# Designing a nanobody against a RES domain-containing protein

The target is a RES domain-containing protein from the bacterial family Actinomycetaceae.

Target sequence: MDFADRLAEVLYDAWGMKVTGSFAAAGGVVFNPGVFAVPHEEASYQEGVYSFYYCERASRGAALFQTTNRQVFDHCVLQYYGNPLRSRYGFPELTLGNAASIRSGWAMTHTDSSLRHDYLGIRSDDGNFYPCETSDFRLLAGLSHVVEYSPLDVLECYLREDAAPLLSQWLSKPAG

The site is a patch of helices and loops, and the binder is a nanobody, a single antibody domain whose framework supports three variable loops, CDR1 to CDR3.

Starting nanobody: EVQLVESGGGLVQAGGSLRLSCVASGITVSSSIMAWYRQPPGNERDWVATIYRSRIDYADSVKGRFTVSRDNAKNTLYLQMNSLEPEDTATYYCWDFTRNIWGQGTLVTVSS

Predicted structure:
Amino acid sequence: MDFADRLAEVLYDAWGMKVTGSFAAAGGVVFNPGVFAVPHEEASYQEGVYSFYYCERASRGAALFQTTNRQVFDHCVLQYYGNPLRSRYGFPELTLGNAASIRSGWAMTHTDSSLRHDYLGIRSDDGNFYPCETSDFRLLAGLSHVVEYSPLDVLECYLREDAAPLLSQWLSKPAG
Amino acid sequence: EVQLVESGGGLVQAGGSLRLSCVASGITVSSSIMAWYRQPPGNERDWVATIYRSRIDYADSVKGRFTVSRDNAKNTLYLQMNSLEPEDTATYYCWDFTRNIWGQGTLVTVSS
Repeated sequence: MDFADRLAEVLYDAWGMKVTGSFAAAGGVVFNPGVFAVPHEEASYQEGVYSFYYCERASRGAALFQTTNRQVFDHCVLQYYGNPLRSRYGFPELTLGNAASIRSGWAMTHTDSSLRHDYLGIRSDDGNFYPCETSDFRLLAGLSHVVEYSPLDVLECYLREDAAPLLSQWLSKPAG
Repeated sequence: EVQLVESGGGLVQAGGSLRLSCVASGITVSSSIMAWYRQPPGNERDWVATIYRSRIDYADSVKGRFTVSRDNAKNTLYLQMNSLEPEDTATYYCWDFTRNIWGQGTLVTVSS
């Protein structure tokens, strides 16, 4: 079972969410919560770019993130749903992508400006570039820790209470 | 048939060292996500370290004292444990995450 099918199965199990459509279809992929008039998510693939959107009723907002790399896209979608899924199953939250720093030796790439602008992606300590255009630096910080794993393997760790073995280091401790 | 067999456990004084081995058959450890766990007496299993290709991650409690390595020719994963403390007393397991297969474990006892 590939990542997309597995994630769709998990989202349905967690919330009755129906993931419909396809990147080949004009409407793209729709993450349908099954309740009329509530916000939902959509994804598209146009001109070589995967995009993920938060949608209210009749309107897409700006893309939450965009990338030309499918594995990056899958990881970013997973991070979007990750802690909500853990909460639904009664599991401790992960601090991955929280205020945590980008992985040591990795760097975020952004426009040269005195003010923060959209990020373009991350660069590994080996010099590999993972394109991910977003304004969410927490998304990029989390991505730097997981992008080298398959999204499916990371998903299966999100679904374990102990998040083992890939995500255990970000398991939150109970508040005192 | 996939099997993981740990060895190298024993009794050691605090401050000492041990090297654990996990010999795998039926899988290739160099391409698998492998982990070390430990279970202290009367407690749950705790994550110790994970290795995948060139990436190795450690639990905070063992960083700087424990080192994971791999011998691909022998299809064997190692855990070098230095500066051992009584709190490291546990049964140590290796785990193939992809197949969800555990070894039988090897007991490490650290005396003060």

Residues are numbered sequentially along each chain, not by an antibody scheme. Every structure and binding effect described here is computed, and none has been measured.

On the target, Ala164, Pro165 and Leu166 offer a nonpolar surface, together with Tyr149 and Cys157. The site also includes the charged Arg103, Asp153 and Arg160. The starting nanobody meets it with Ile33 in CDR1, Thr50, Tyr52 and Arg55 in CDR2, Trp95 and Phe97 in CDR3, and the framework residues Tyr37 and Trp47. Each design is made from and compared with the template, meaning the best design so far.

## Design 1

Threonine in place of Phe97, in CDR3, is predicted to diminish binding sharply. In the template, the phenylalanine ring rests against the target's Asp153, Cys157 and Pro165. With threonine, no reliable bound arrangement emerges, so there are no new contacts to inspect. A short, partly polar side chain probably cannot cover the same surface, and Phe97 stays.

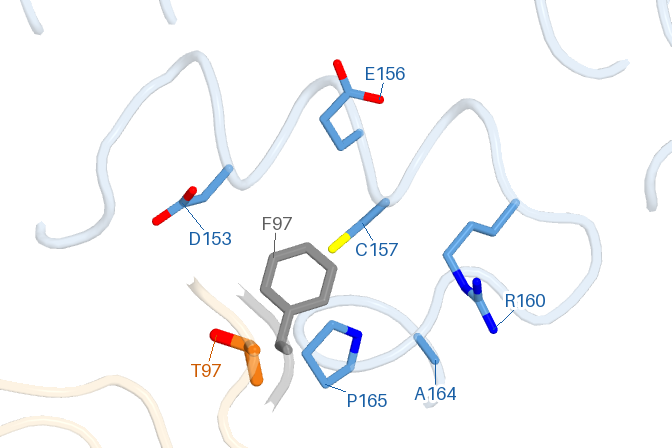
Threonine (orange) in place of Phe97 (gray), with target residues including Asp153, Cys157 and Pro165 in blue. Each close-up shows one of several predicted models, with close polar atoms joined by dashes; the discussion ignores those that don't recur across predictions.

## Design 2

With aspartate in place of Thr50, in CDR2, predicted binding is much weaker. Threonine does two jobs at the target's Pro165, touching the residue and hydrogen bonding to its backbone. The variant cannot be placed on the target with confidence. A proline backbone can only accept hydrogen bonds, and a charged aspartate has none to donate, which may explain the loss. The template is unchanged.

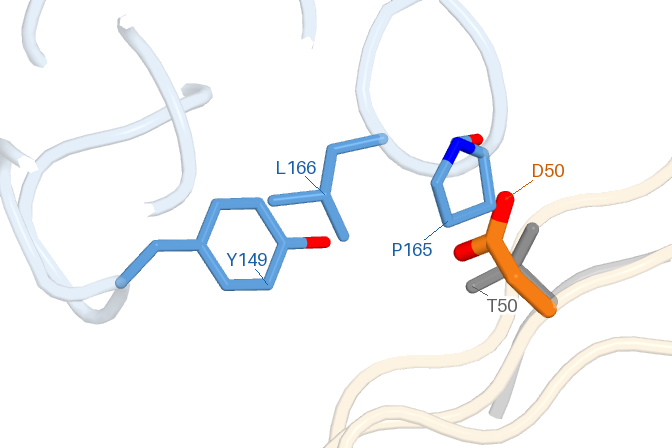
Aspartate in place of Thr50, with the target's Tyr149, Pro165 and Leu166.

## Design 3

Phenylalanine in place of Trp95, in CDR3, gives weaker predicted binding. Tryptophan spreads its double ring against the target's Arg160, Ala164 and Pro165, whereas the variant's position is uncertain. Phenylalanine is still aromatic, but its single ring may be too small to span those residues. The template keeps Trp95.

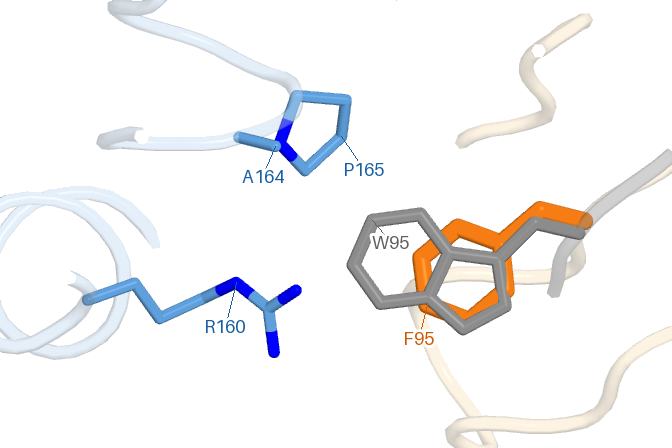
Phenylalanine in place of Trp95, with the target's Arg160, Ala164 and Pro165.

## Design 4

This design puts tryptophan in place of Phe97, and predicted binding is far weaker. The original fit against the target's Asp153, Cys157 and Pro165 gives way to a poorly defined complex. Tryptophan preserves aromatic character but adds bulk, so the space may be too tight for it. The swap is dropped.

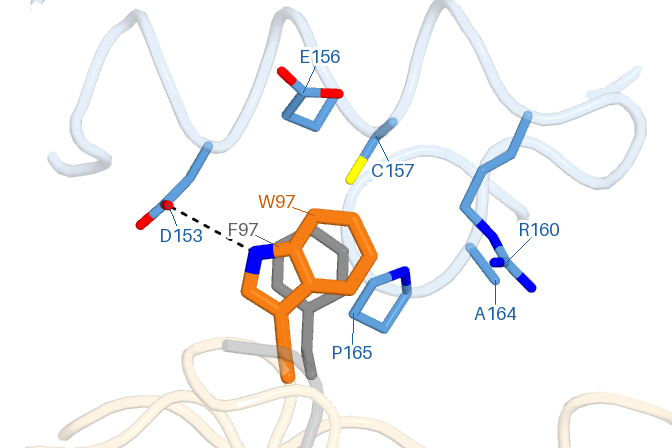
Tryptophan in place of Phe97, with target residues including Asp153, Cys157 and Pro165.

## Design 5

Asparagine in place of Thr28, in CDR1, leaves predicted binding about the same. Neither residue makes a lasting contact with the target, and exchanging small polar side chains outside the interface plausibly matters little. The template retains Thr28.

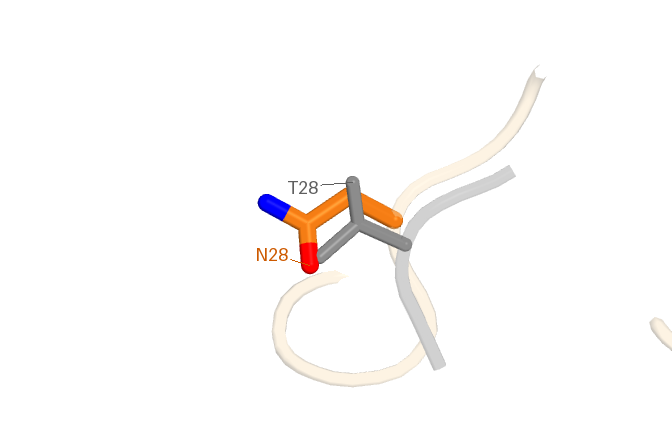
Asparagine in place of Thr28, with no target residue near enough to draw.

## Design 6

Predicted binding is much weaker with leucine in place of Phe97. No dependable model shows what replaces the ring's contacts with the target's Asp153, Cys157 and Pro165. Leucine is hydrophobic, but branched where phenylalanine is flat. Taken with threonine and tryptophan, it suggests that this spot selects for both size and shape. Phe97 remains.

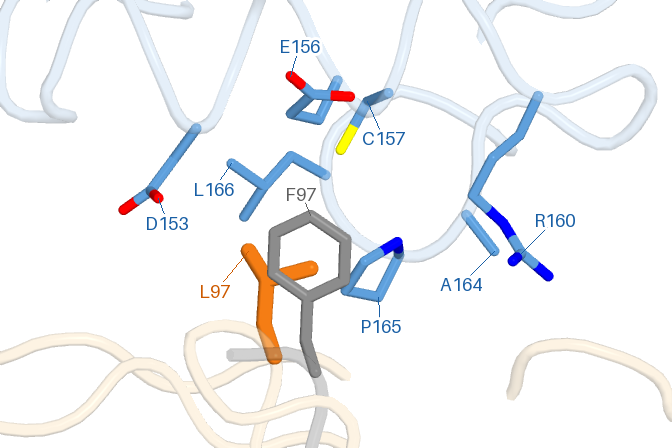
Leucine in place of Phe97, with target residues including Asp153, Cys157 and Pro165.

## Design 7

Arginine in place of Tyr52, in CDR2, is predicted to diminish binding greatly. The template's tyrosine lies against the target's Tyr149, while the variant has no convincing placement. A flexible, charged chain is probably a poor substitute for a rigid ring against this aromatic neighbour. The swap is not kept.

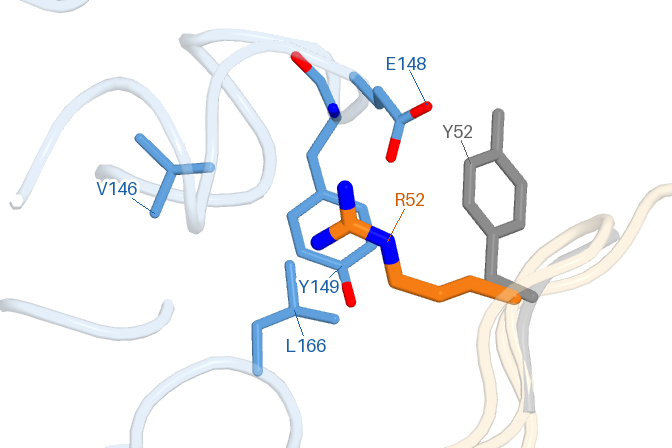
Arginine in place of Tyr52, laid onto the template's pose, with the target's Val146, Glu148, Tyr149 and Leu166.

## Design 8

Putting asparagine in place of Thr50 makes predicted binding weaker, though by less than aspartate does. The complex is too uncertain to tell whether the hydrogen bond and packing at the target's Pro165 survive. Asparagine is neutral and can donate a hydrogen bond, which may soften the loss, but its reach and shape differ from threonine's. Thr50 stays.

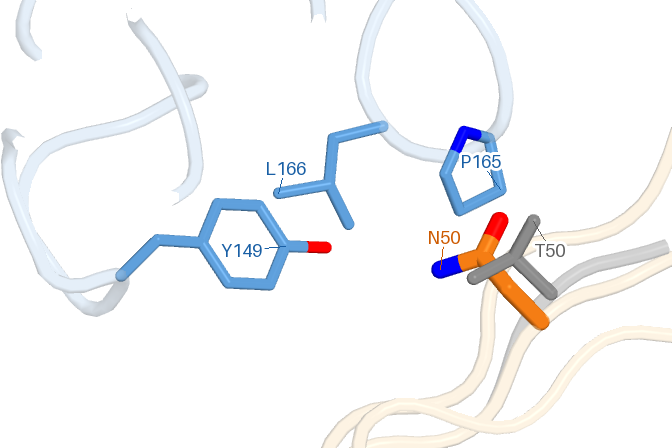
Asparagine in place of Thr50, with the target's Tyr149, Pro165 and Leu166.

## Design 9

Alanine in place of Ser32, in CDR1, and arginine in place of Thr98, in CDR3, are together predicted to boost binding. Position 32 has no steady contact with the target before or after. Thr98 has none either, but Arg98 forms a salt bridge with the target's Asp153.

A long, positive side chain suits an acidic partner that threonine does not reach. That is an appealing explanation, but this design cannot divide the credit between its swaps. Both enter the new template.

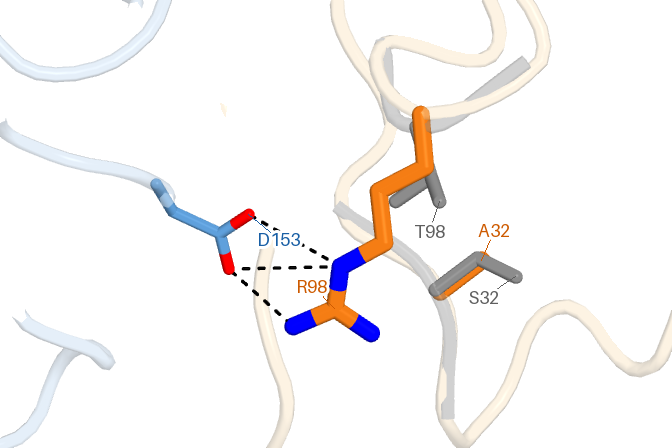
Arginine in place of Thr98 and alanine in place of Ser32, with the target's Asp153.

## Design 10

With glutamine in place of Tyr52, predicted binding is far weaker than the new template's. Tyrosine leans on the target's Tyr149, and the variant yields no trustworthy complex. Glutamine is neutral, so the earlier arginine result is unlikely to reflect charge alone: both swaps remove the ring. The template keeps Tyr52.

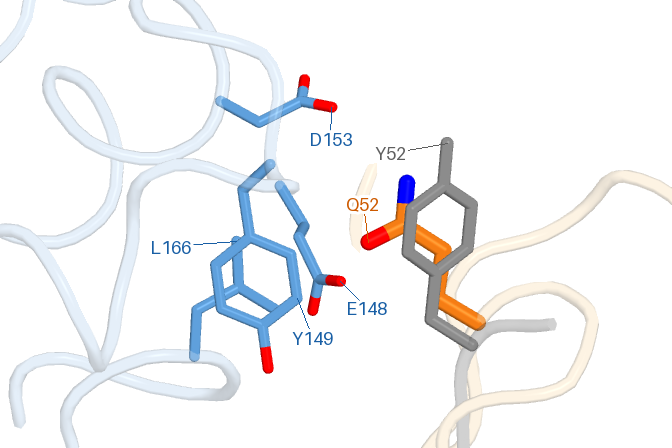
Glutamine in place of Tyr52, with the target's Glu148, Tyr149, Asp153 and Leu166.

## Design 11

Leucine in place of Met34, in CDR1, gives stronger predicted binding. Neither side chain touches the target consistently, so the contacts do not explain the gain. This position usually points into an antibody domain's core, where leucine might adjust the support for the neighbouring Ile33. Leu34 is carried forward.

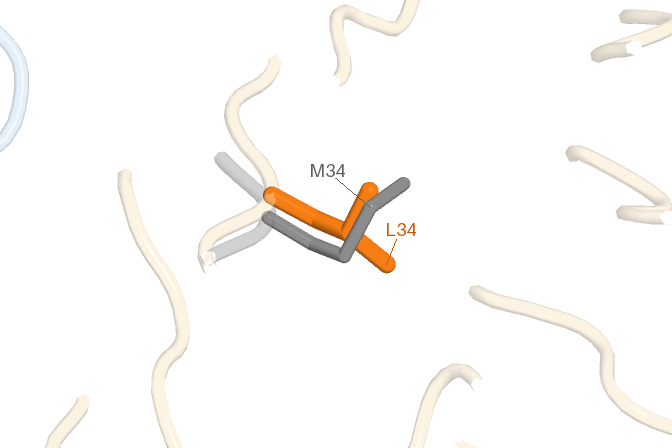
Leucine in place of Met34, with no target residue near enough to draw.

## Design 12

Combining tyrosine in place of Thr50 with asparagine in place of Arg98 is predicted to diminish binding severely. In the template, Thr50 engages the target's Pro165 and Arg98 pairs with its Asp153. Neither new residue can be located reliably against the target. Tyrosine may crowd a space suited to threonine, and neutral asparagine cannot form a salt bridge. Either swap or both could be responsible, and neither is kept.

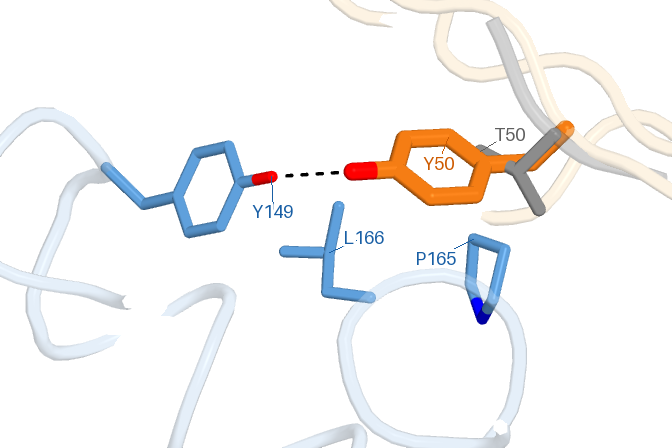
Tyrosine in place of Thr50, with the target's Tyr149, Pro165 and Leu166.

## Design 13

This design has threonine in place of Asp57, in CDR2, and tyrosine in place of Trp95, and its predicted binding is weaker. Asp57 both touches and hydrogen bonds to the target's Gln169, while Thr57 only touches it. Trp95 lies against the target's Arg160 and Pro165, and Tyr95 trades that packing for a hydrogen bond to Arg160.

Elsewhere, the nanobody's Trp47 gains contact with Pro165, but its Tyr37 and Arg55 lose hydrogen bonds to the target's Asp162 and Tyr149, respectively. The result fits a preference for a large ring at position 95, although the swap at 57 may contribute too. The template stands.

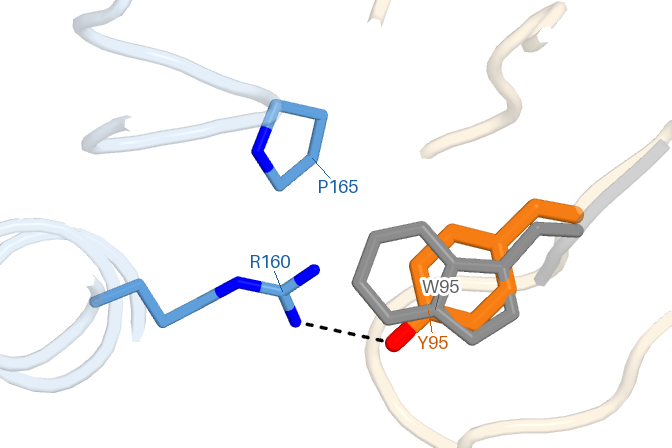
Tyrosine in place of Trp95, with the target's Arg160 and Pro165.

## Design 14

Glutamine in place of Tyr52, now on the template containing Leu34, again makes predicted binding much weaker. The ring that meets the target's Tyr149 is gone, and the bound arrangement is once more unclear. Leu34 apparently does not make up for that loss, so Tyr52 remains.

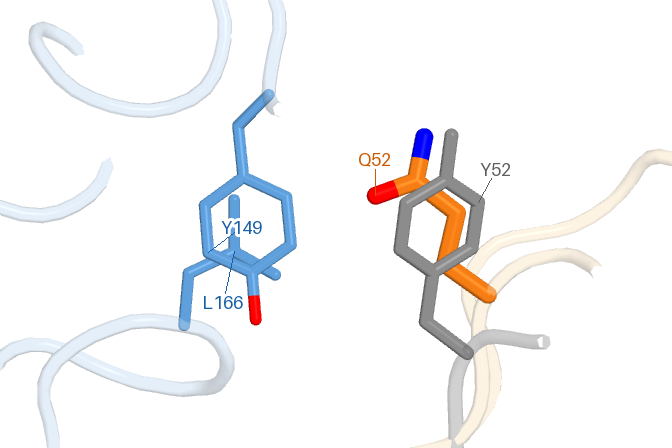
Glutamine in place of Tyr52, with the target's Tyr149 and Leu166.

## Design 15

Serine in place of Ala32 restores the starting residue and is predicted to diminish binding. Neither residue holds a contact with the target, yet the nanobody's Tyr37 loses a hydrogen bond to the target's Arg160. The effect is presumably indirect, perhaps through the shape of CDR1. Because Arg98 is still present, this reversal suggests that alanine makes its own contribution, and that the salt bridge need not be the whole story of design 9. Ala32 stays.

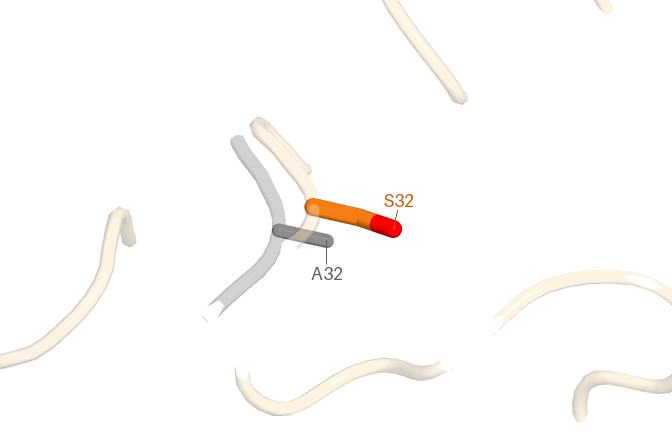
Serine in place of Ala32, with no target residue near enough to draw.

## Design 16

Predicted binding is stronger with threonine in place of Ile56, in CDR2. Neither residue engages the target steadily, leaving the gain unexplained by contacts. A smaller, more polar side chain might help position the flanking Arg55 and Asp57, which do reach the target. Thr56 joins the template.

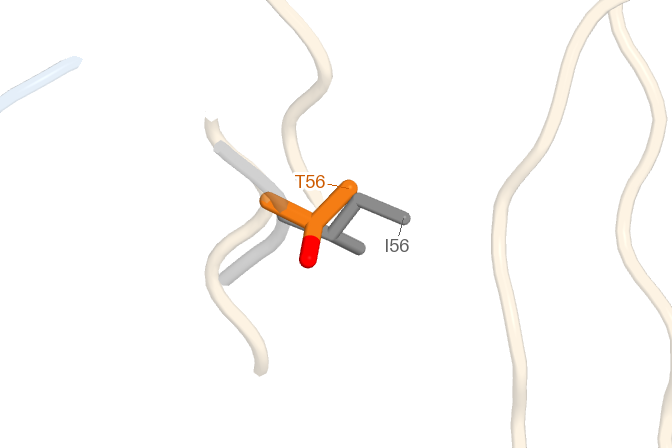
Threonine in place of Ile56, with no target residue near enough to draw.

## Design 17

Tyrosine in place of Arg55, in CDR2, is predicted to diminish binding sharply. Arg55 lies along the target's Arg103 and Tyr149, hydrogen bonding to Tyr149 and to the backbone of His145. Tyr55 instead touches the target's Leu166 and hydrogen bonds to its backbone and to Gln169, while the nanobody's Asp57 loses its own bond to Gln169.

The swap removes a close approach between two positive charges, which might seem helpful. Arginine's reach and hydrogen bonds appear to outweigh that repulsion, and the template keeps Arg55.

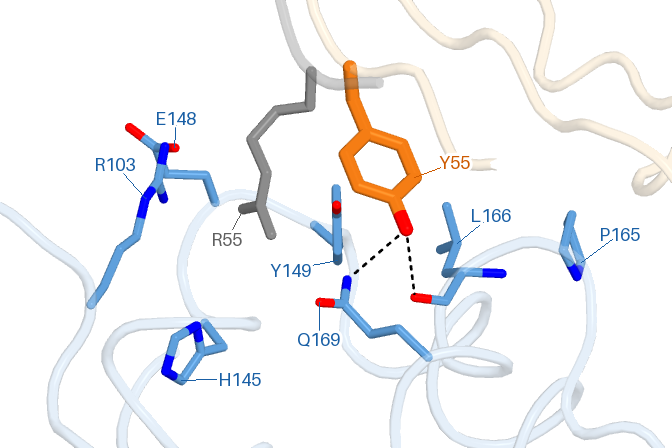
Tyrosine in place of Arg55, with target residues including Arg103, His145, Tyr149, Leu166 and Gln169.

## The final design

Design 16 is the best overall, with alanine in place of Ser32, leucine in place of Met34, threonine in place of Ile56 and arginine in place of Thr98. Its predicted binding is much stronger than the starting nanobody's, although confidence in the modelled interface is moderate.

Final nanobody: EVQLVESGGGLVQAGGSLRLSCVASGITVSSAILAWYRQPPGNERDWVATIYRSRTDYADSVKGRFTVSRDNAKNTLYLQMNSLEPEDTATYYCWDFRRNIWGQGTLVTVSS

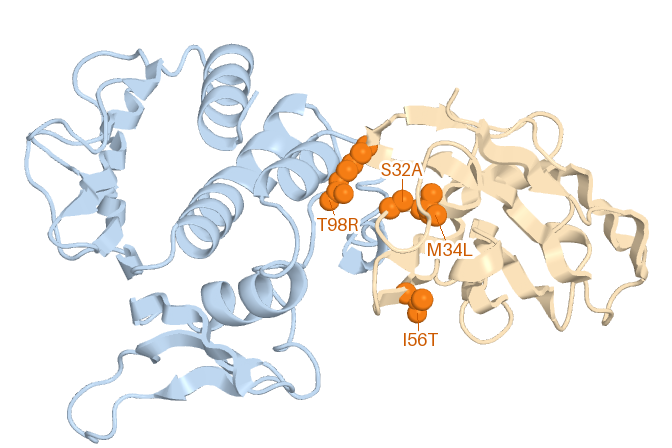
The whole final complex, with the target in pale blue, the nanobody in pale orange and the side chains that differ from the start as orange spheres.

## What this target wants from a binder

The predictions favor a close fit around the target's Pro165. On the nanobody, that means phenylalanine at 97, the broad tryptophan ring at 95 and a small hydrogen-bond donor, threonine, at 50. At the target's Tyr149, they favor an aromatic ring at 52 and the long, hydrogen-bonding arginine at 55. The nanobody's Ile33 and Trp47 add packing, though no swap tests them.

Polar contacts complete the modelled interface. The nanobody's Arg98 and Asp60 form salt bridges with the target's Asp153 and Lys173, respectively. Its Asp57 hydrogen bonds to the target's Gln169, and its Tyr37 to Arg160 and Asp162. No design isolates the value of any one of these. Away from direct contact, the predictions favor Ala32, Leu34 and Thr56, so the neighbours of contact residues deserve attention.

The predictions argue against resizing the rings at 95 and 97, removing those at 52 and 97, putting charge or extra bulk at 50, and replacing Arg55 merely because it sits near another positive charge.